# Antibody Fv variants against a Clostridium helix-turn-helix protein

The target was a helix-turn-helix domain-containing protein from Clostridium.

Target sequence: MDEGQVLKTTIHLRQYRELAGLSVYKLSNLTGISRQSIMKIEKGSQPTANMIMKLCIALNVTPNELLGWEEKLNGERRITGGNDN

Starting heavy chain (HC) and light chain (LC), each numbered sequentially: VH: QVHLVQSGSELKKPGASVKVSCKASGYISDLNPIKWVRQAPGQGLEWMGWILQAFGMKAYAQGFTGRFVFSLDTSVDTAFLEISSLKTEDTGIYYCATSQDVDGDDFFDYFWNMDVWGRGTLVTVSS VL: QSVLTQPPSASGTPGQSVNISCSGSSSNIGRRYVYWYQQLPGTAPKLLIYRDNKRPSGVPDRFSGSKSDTSASLAISGLRSEDEADYYCATNPIGIVGMLFGGGTKLTVL

A model of the two together, with the target as the first chain:
């Protein structure tokens, strides 16, 4: 559960990994990110910028797609900055 | 300006191995992959996969996960494709390709573009 | 199921226009950029269109790309004999690490 209402975003890692047909094990092998870290990120842990880059390359999605920027702007909370494609 | 220079034609027998080189000239970012594409005689383009200097990442398309190995030697700016246990069906032209390093700053436009191609290496496998 | 379907051939006369279609799915063309490659006989492919409708420097504006839903189209206006080539659409769908090519279209200029 979120710790207070600081902006905390669960990214769409699980959604895109499953769409790609990749197990956590296969994604871990492709990215070099530990299986534990991938599982924690899918449960809401915040990835580093390098992890986001690796995940986006491996899943062939943009950071905006992985983060769900459009969904966050339209449905959950206000975010300063640019919009999604 | 980036150029890719590929090694010359190879004539091999089934069961042998071949190593095709793809030397880059000009600056290539470590986030700019070298992509490999095969074209069998009279056939279309077939995606093989890519190798990236950054993060040590590489990926192979389905059908290329066994006897095909991508590698890089960054000391000489050269990517390699090694094919082991050659079969006659491996006959074809093998291209390396990458994106031109341009003024654009959109990583995903840059990453998947293939606007720089080698001239191709013909590998012929026959008894 | 990732397949890009192109007609195997197309033809036109000099000065006319032709469209080459590329049919895909919601998981590829519907969500991802489309690329077009030209391959002249005996040469390596050349990037003609990227990001659905953009031309690299040096590609004439008589080549244009478009897409709608799960289909894409390459339009070539003012056909010239030098346009006789194979044309491939491509995209990088979710779940494939890299590109997916269409089967190619052989364009004949009569």
């Amino acid at each position: 559960m979120d710790e207070g209402q600081v902006l905390k975003t669960t990214i769409h890692l699980r959604q895109y990994r499953e769409l790609a047909g990749l197990s956590v094990y296969k994604l871990s092998n492709l990215t070099g990110i530990s299986r534990q870290s991938i599982m924690k990120i899918e449960k809401g842990s915040q990835p580093t910028a390098n992890m986001i880059m690796k995940l986006c390359i491996a899943l062939n999605v943009t950071p905006n797609e992985l983060l769900g920027w459009e969904e966050k702007l339209n449905g959950e909370r206000r975010i300063t900055g640019g919009n999604d494609n | 300006q980036v150029h890719l220079v590929q090694s010359g034609s190879e004539l091999k027998k089934p069961g042998a191995s071949v190593k095709v080189s793809c030397k880059a000239s000009g600056y290539i970012s470590d986030l700019n992959p070298i992509k490999w594409v095969r074209q069998a005689p009279g056939q279309g383009l077939e995606w093989m996969g890519w190798i990236l200097q950054a993060f040590g990442m590489k990926a192979y398309a389905q059908g290329f996960t066994g006897r095909f190995v991508f590698s890089l030697d960054t000391s000489v700016d050269t990517a390699f494709l090694e094919i082991s246990s050659l079969k006659t069906e491996d006959t074809g032209i093998y291209y390396c390709a990458t994106s031109q390093d341009v003024d654009g700053d959109d990583f995903f436009d840059y990453f998947w573009n293939m606007d720089v191609w080698g001239r191709g290496t013909l590998v012929t496998v026959s008894s | 199921q990732s397949v890009l379907t192109q007609p195997p051939s197309a033809s036109g006369t000099p000065g006319q226009s032709v469209n080459i279609s590329c049919s895909g799915s919601s998981s590829n063309i519907g969500r991802r950029y489309v690329y077009w490659y030209q391959q002249l006989p005996g040469t390596a492919p050349k990037l003609l269109i990227y990001r659905d409708n953009k031309r690299p420097s040096g590609v004439p504006d008589r080549f244009s790309g478009s897409k709608s839903d799960t289909s894409a189209s390459l339009a070539i206006s003012g056909l010239r004999s030098e346009d006789e080539a194979d044309y491939y659409c491509a995209t990088n769908p979710i779940g494939i690490v890299g590109m997916l090519f269409g089967g190619g279209t052989k364009l004949t200029v009569l």

All structures and outcomes here were predicted computationally, and none was tested experimentally.

## LC R32→K + Y33→L + G95→L + G98→P

LC R32 hydrogen-bonded to the backbone of target N60 and formed a salt bridge with target E65. LC Y33 grazed target N85, LC G95 grazed target A20 and L59, and LC G98 had no stable contact.

Computed binding went down, so the starting design remained the parent sequence. The variant could not be placed reliably, leaving the cause unclear, although lysine's shorter reach or the loss of two flexible glycines may have mattered.

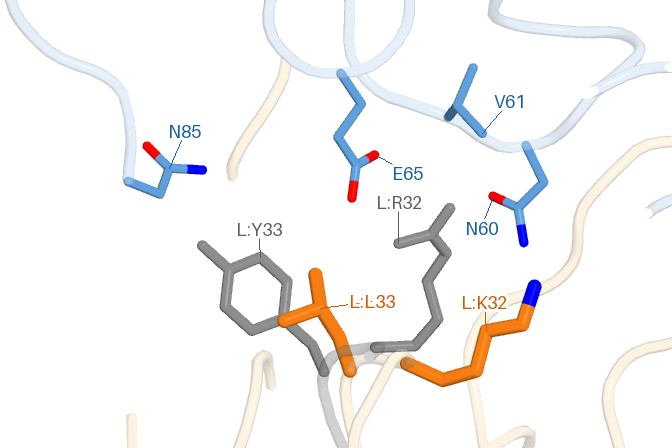
LC R32→K + Y33→L laid onto the parent's pose near target N60 and E65, with old side chains gray, new ones orange and target residues blue. Dashes in these pictures mark polar contacts in a single prediction; the text goes by what most predictions agree on, which may be fewer bonds.

## HC N32→Q + LC R32→S + LC N92→G

LC R32 and N92 both hydrogen-bonded to target N60, while HC N32 made no lasting contact. The result was a large predicted loss, with no dependable pose. Shortening two partners of target N60 at once plausibly dismantled the polar network around it.

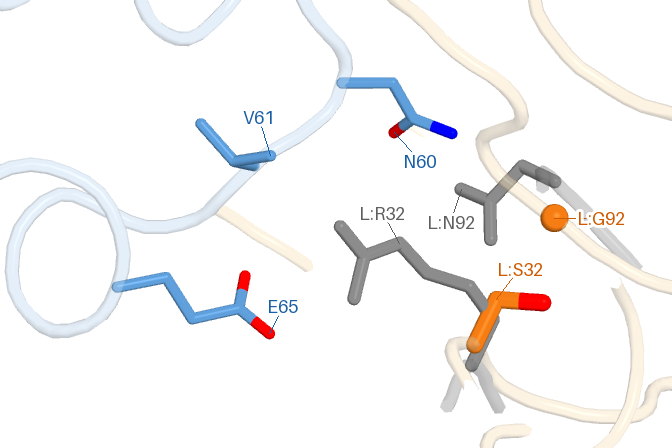
LC R32→S + N92→G laid onto the parent's pose beside target N60, V61 and E65.

## HC F111→L + LC R32→N + LC I94→F + LC G98→S

HC F111 rested against target I57, LC I94 against target Y16 and L19, and LC R32 held target N60 and E65. LC G98 had no regular partner.

Predicted affinity decreased sharply, and the binding position became uncertain. Reshaping two hydrophobic contacts while shortening the arginine may have been too disruptive.

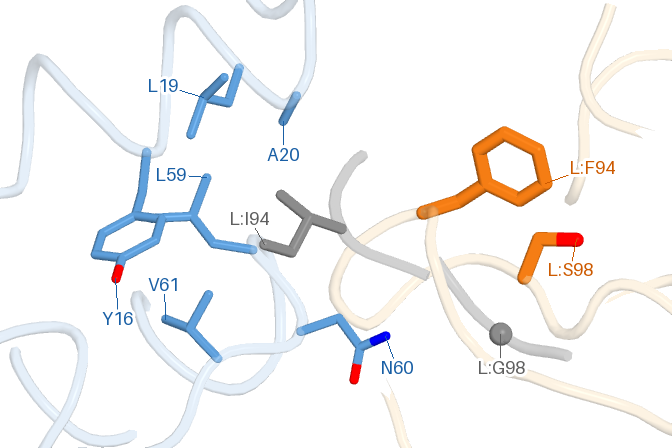
LC I94→F + G98→S laid onto the parent's pose near target Y16, L19 and N60.

## LC Y33→R + P93→V + G98→A

LC P93 hydrogen-bonded through its backbone to target N60. LC Y33 only brushed target N85, and LC G98 touched nothing consistently.

Computed binding was essentially unchanged, and the parent sequence was kept. LC V93 preserved the bond, which presumably needed no particular side chain, and the other new residues found no partners. HC F108 traded target C56 and P63 for N60.

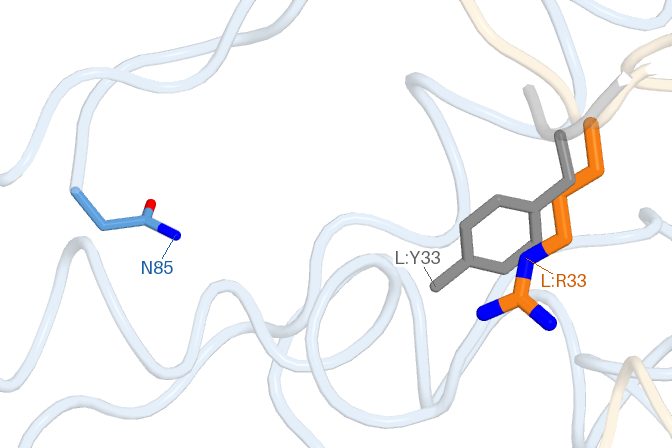
LC Y33→R beside target N85.

## HC L52→I + HC D103→S + HC G104→I + LC I96→P

HC L52 lightly touched target I57, as LC I96 did target N60. HC D103 and G104 had no stable contacts.

These swaps gave a predicted gain and were carried forward in the parent sequence. LC P96 settled against target L22 and L30, and neighboring LC G95 gained a backbone-to-backbone hydrogen bond with target L59. Proline's rigid, nonpolar ring may have shaped the loop while covering the leucines. The HC swaps added no contacts, but their contribution was not tested separately.

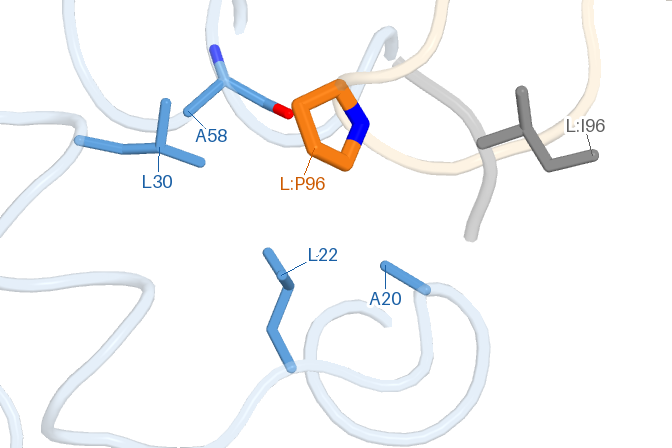
LC I96→P near target L22 and L30, with the old binder laid onto the new pose.

## LC R31→N + P96→L + G98→L

LC P96 covered target L22 and L30. LC R31 skimmed target L19 and I79, and LC G98 skimmed target N60.

Computed binding fell steeply. LC L96 merely grazed target A58, LC N31 grazed target T80, and LC L98 made no lasting contact. Leucine's failure to keep the proline's packing suggested that hydrophobicity alone was insufficient there.

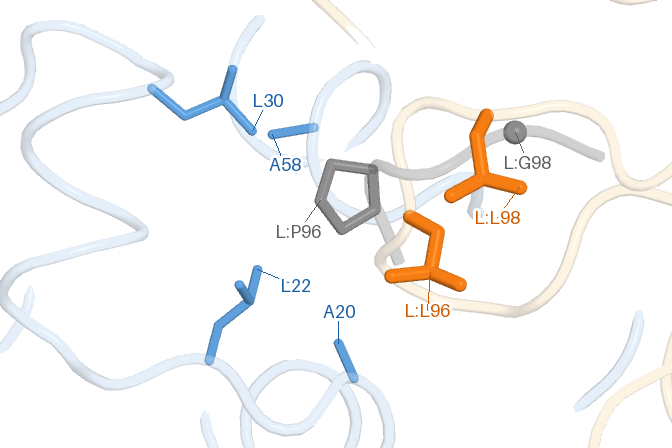
LC P96→L + G98→L near target L22, L30 and A58.

## LC R32→S + D52→N + N92→D + P96→V

LC R32 bonded to target N60 and E65, the LC N92 backbone to target N60, and LC P96 lay against target L22 and L30. LC D52 had no consistent partner.

This variant was predicted to bind more weakly. In a shifted pose, LC D92 added a salt bridge with target R78, and LC N52 bonded to the backbone of target G82. These additions apparently could not repay the bonds and packing lost at LC positions 32 and 96.

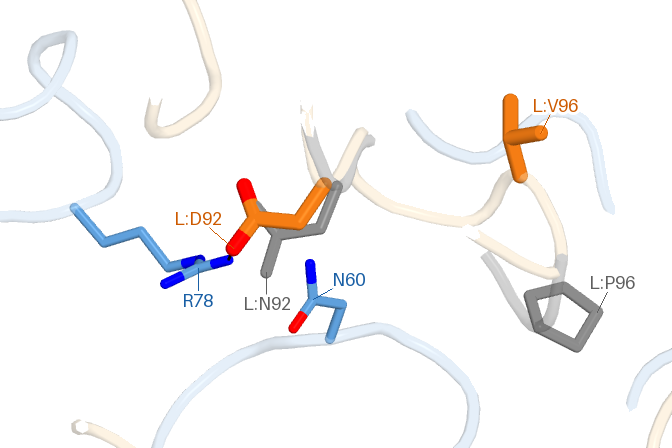
LC P96→V + N92→D with target N60 and R78, the old binder laid onto the new pose.

## LC G30→T + R31→L + G95→Y

LC G95 made the backbone bond to target L59, LC R31 brushed target L19 and I79, and LC G30 lacked stable contacts.

Predicted affinity decreased. The binder moved, setting LC Y95 against target A20 and LC L31 against target R78. The backbone bond disappeared, and LC I94 and P96 each lost some packing, suggesting that the loop had little room for tyrosine.

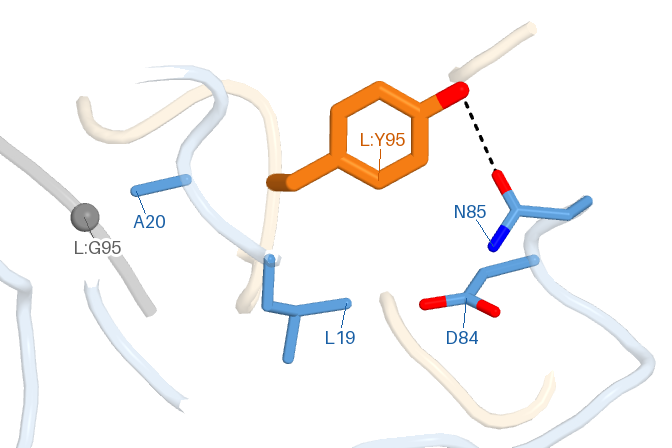
LC G95→Y near target L19 and A20, with the old binder laid onto the new pose.

## HC I52→A + HC F108→R + LC Y33→R + LC P96→D

HC I52 grazed target I57, HC F108 leaned on target N60, and LC P96 covered target L22 and L30. LC Y33 had no regular contact.

The outcome was a predicted loss. Both new arginines formed salt bridges with target D84, and HC R108 also with target E65. However, the pose moved, LC D96 scarcely reached target L30, and HC F55 left target K54 and I57. The new charge pairs probably did not compensate for the lost nonpolar packing.

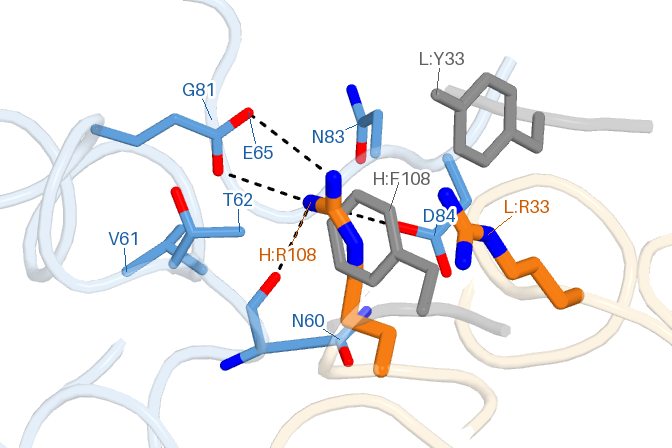
HC F108→R + LC Y33→R near target N60, E65 and D84.

## HC L31→N + F55→N + W112→R

HC F55 spanned target N50, M53, K54 and I57 along a helix. HC L31 also met target M53, while HC W112 both hydrogen-bonded to and packed against target N60.

The variant was predicted to bind far more weakly and had no reliable pose. Polar replacements likely covered the helix's hydrophobic face poorly.

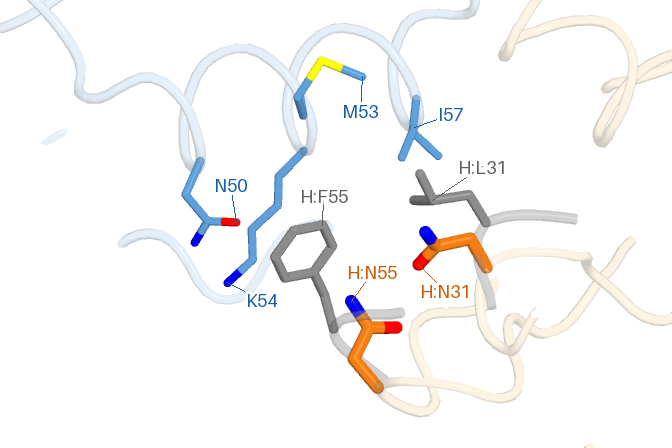
HC F55→N + L31→N with target N50, M53, K54 and I57.

## HC F55→E + HC M57→W + LC G30→N + LC P93→N

HC F55 lay along the same helix, beside HC M57 on target T31, K54, I57 and A58. The LC P93 backbone bonded to target N60, and LC G30 was unengaged.

Computed binding went down markedly, and no trustworthy placement emerged. A charge against hydrophobic residues, or a bulky ring replacing flexible methionine, could each have spoiled the fit.

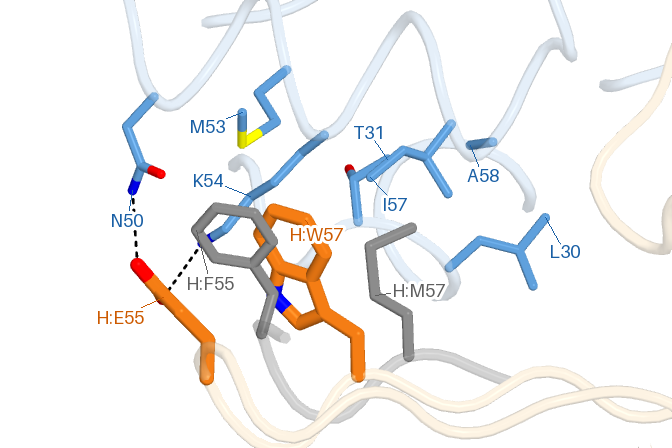
HC M57→W + F55→E near target T31, M53, K54 and I57.

## LC G30→D + Y33→D + G95→P

Of these residues, only LC G95 had a stable contact, its backbone bond to target L59. Predicted affinity went down.

LC P95 met target L22 in a displaced pose, but that bond vanished, as did those from LC R32 to target N60 and E65. Proline lacks a backbone NH and cannot adopt many of glycine's conformations, either of which might explain the change.

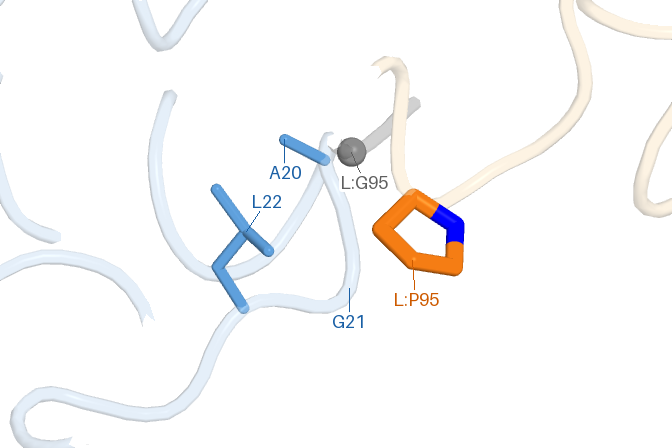
LC G95→P near target A20, G21 and L22, with the old binder laid onto the new pose.

## HC D30→S + HC N113→Q + LC P93→E

LC P93 bonded through its backbone to target N60, while neither HC residue touched the target consistently.

Predicted affinity increased, and this variant became the parent sequence. LC E93 kept the backbone bond, and HC I52 now packed against target I57. Yet LC R32 lost its salt bridge with target E65, and LC N92 its backbone bond to target N60. The contacts did not clearly explain the gain.

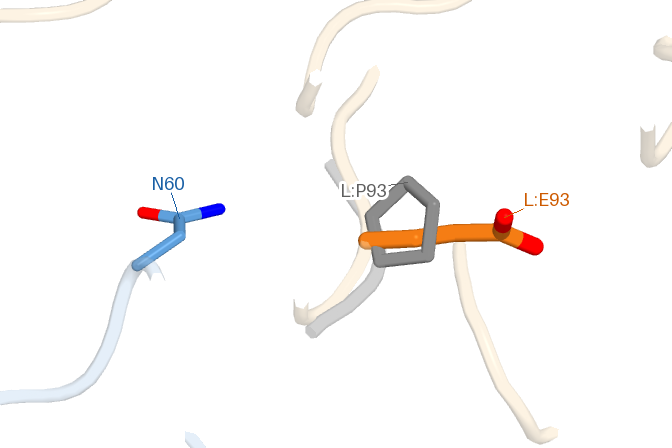
LC P93→E beside target N60.

## HC F111→M + LC I94→V + LC G95→F

LC I94 nestled among target Y16, L19, A20 and V61, LC G95 bonded to target L59, and HC F111 touched target I57.

A large predicted loss followed. HC M111 kept its contact, but the pose shifted: LC F95 occupied target L19 and A20, LC V94 hardly reached them, and LC P96 left its leucines. A smaller anchor beside a bulkier neighbor probably unseated the loop.

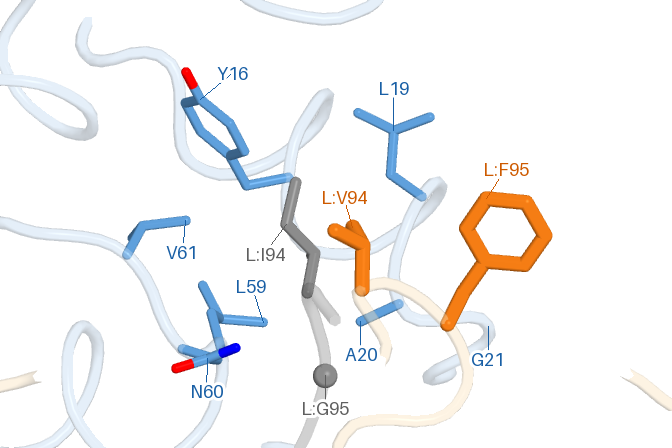
LC I94→V + G95→F near target Y16, L19, A20 and L59.

## HC A59→L + HC F107→L + LC R32→T + LC P96→F

HC A59 brushed target L30, and HC F107 covered target M53 and I57. LC R32 bonded to the backbone of target N60, and LC P96 sat on target L22 and L30.

Computed binding dropped substantially. In the altered pose, HC L59 packed against target L30 and the LC F96 backbone bonded to target N60. However, HC L107 lost target I57, LC T32 had no partner, and the proline's packing was gone, which together likely outweighed the additions.

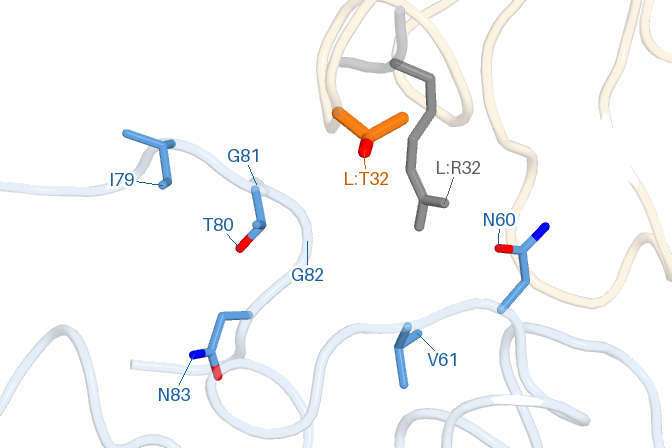
LC R32→T with target N60, V61 and I79 through N83.

## HC L31→W + HC A59→L + LC P96→M

HC L31 and A59 lightly touched target I57 and L30, respectively, while LC P96 rested on target L22 and L30.

The swaps brought a large predicted loss. HC W31 reached target M53, HC L59 packed against target L30, and the LC M96 backbone bonded to target N60. Losing the proline's fit may have been costly, though crowding by HC L59 could not be excluded.

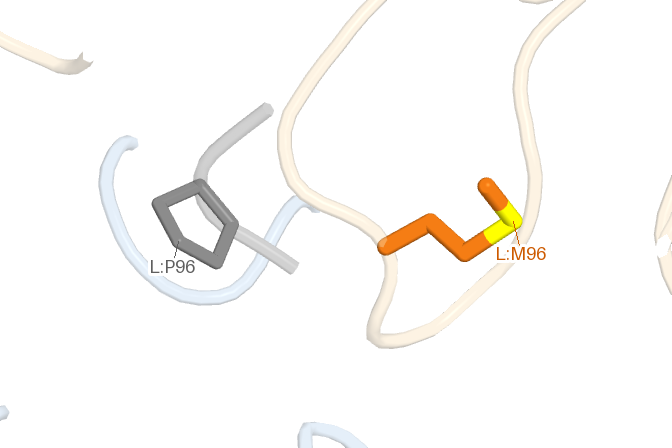
LC P96→M with the old binder laid onto the new pose and no target residue near enough to draw.

## HC F108→W + LC G30→H + LC R31→W + LC I94→T

HC F108 contacted target C56, I57 and T62, and LC I94 filled the patch around target Y16 and L19. LC R31 grazed target N83, and LC G30 had no partner.

Predicted affinity decreased greatly. HC W108 extended onto target V61 and P63, and LC W31 onto target R77 and R78, but LC T94 only skimmed target L19. Extra aromatic contact apparently could not replace a well-fitted hydrophobic anchor.

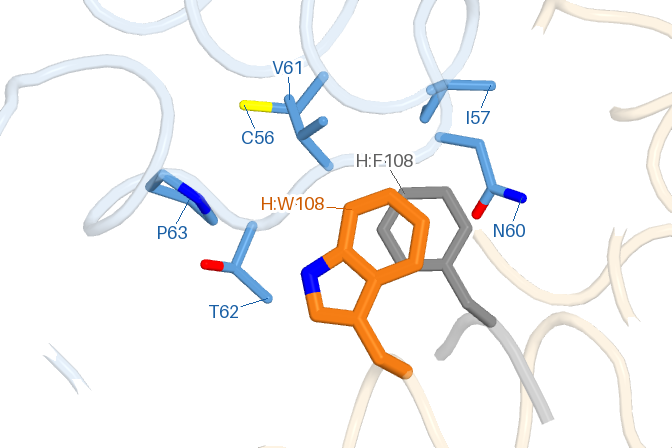
HC F108→W near target C56, I57, T62 and P63.

## Final design and what the predictions favor

The best design carried HC D30→S + L52→I + D103→S + G104→I + N113→Q and LC P93→E + I96→P. It was predicted to bind far more tightly than the start, with moderate confidence in its modelled interface.

Final sequence: VH: QVHLVQSGSELKKPGASVKVSCKASGYISSLNPIKWVRQAPGQGLEWMGWIIQAFGMKAYAQGFTGRFVFSLDTSVDTAFLEISSLKTEDTGIYYCATSQDVSIDDFFDYFWQMDVWGRGTLVTVSS VL: QSVLTQPPSASGTPGQSVNISCSGSSSNIGRRYVYWYQQLPGTAPKLLIYRDNKRPSGVPDRFSGSKSDTSASLAISGLRSEDEADYYCATNEIGPVGMLFGGGTKLTVL

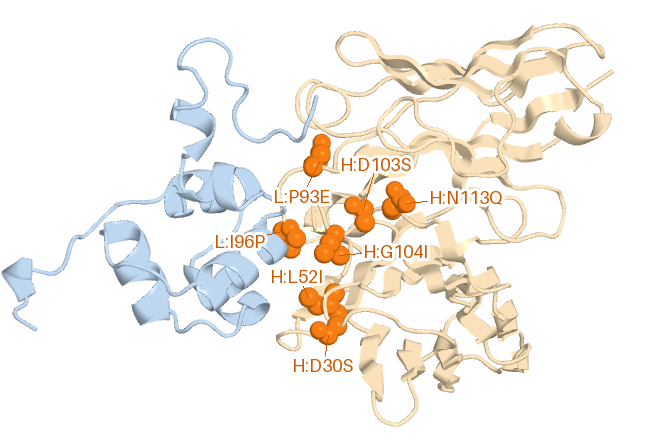
The final complex, with the target pale blue, the binder pale orange and side chains differing from the start as orange spheres.

The predictions favor aromatic and aliphatic cover for the target helix around M53 and I57, supplied by HC W50, I52, F55, M57, F107, F108 and F111. Target N60 calls for hydrogen bonds, provided by HC W112, LC R32, LC N92 and the backbone of LC position 93, where several side chains were tolerated.

In the third LC binding loop, they favor isoleucine at 94 against target Y16, L19, A20 and V61, glycine at 95 for the backbone bond to target L59, and proline at 96 against target L22 and L30.

They argue against polar residues at HC 55, replacing LC R32, disturbing that three-residue LC stretch, or trading these contacts for ones near the target's C-terminus. Because every variant combined several swaps, these single-position preferences remain inferences.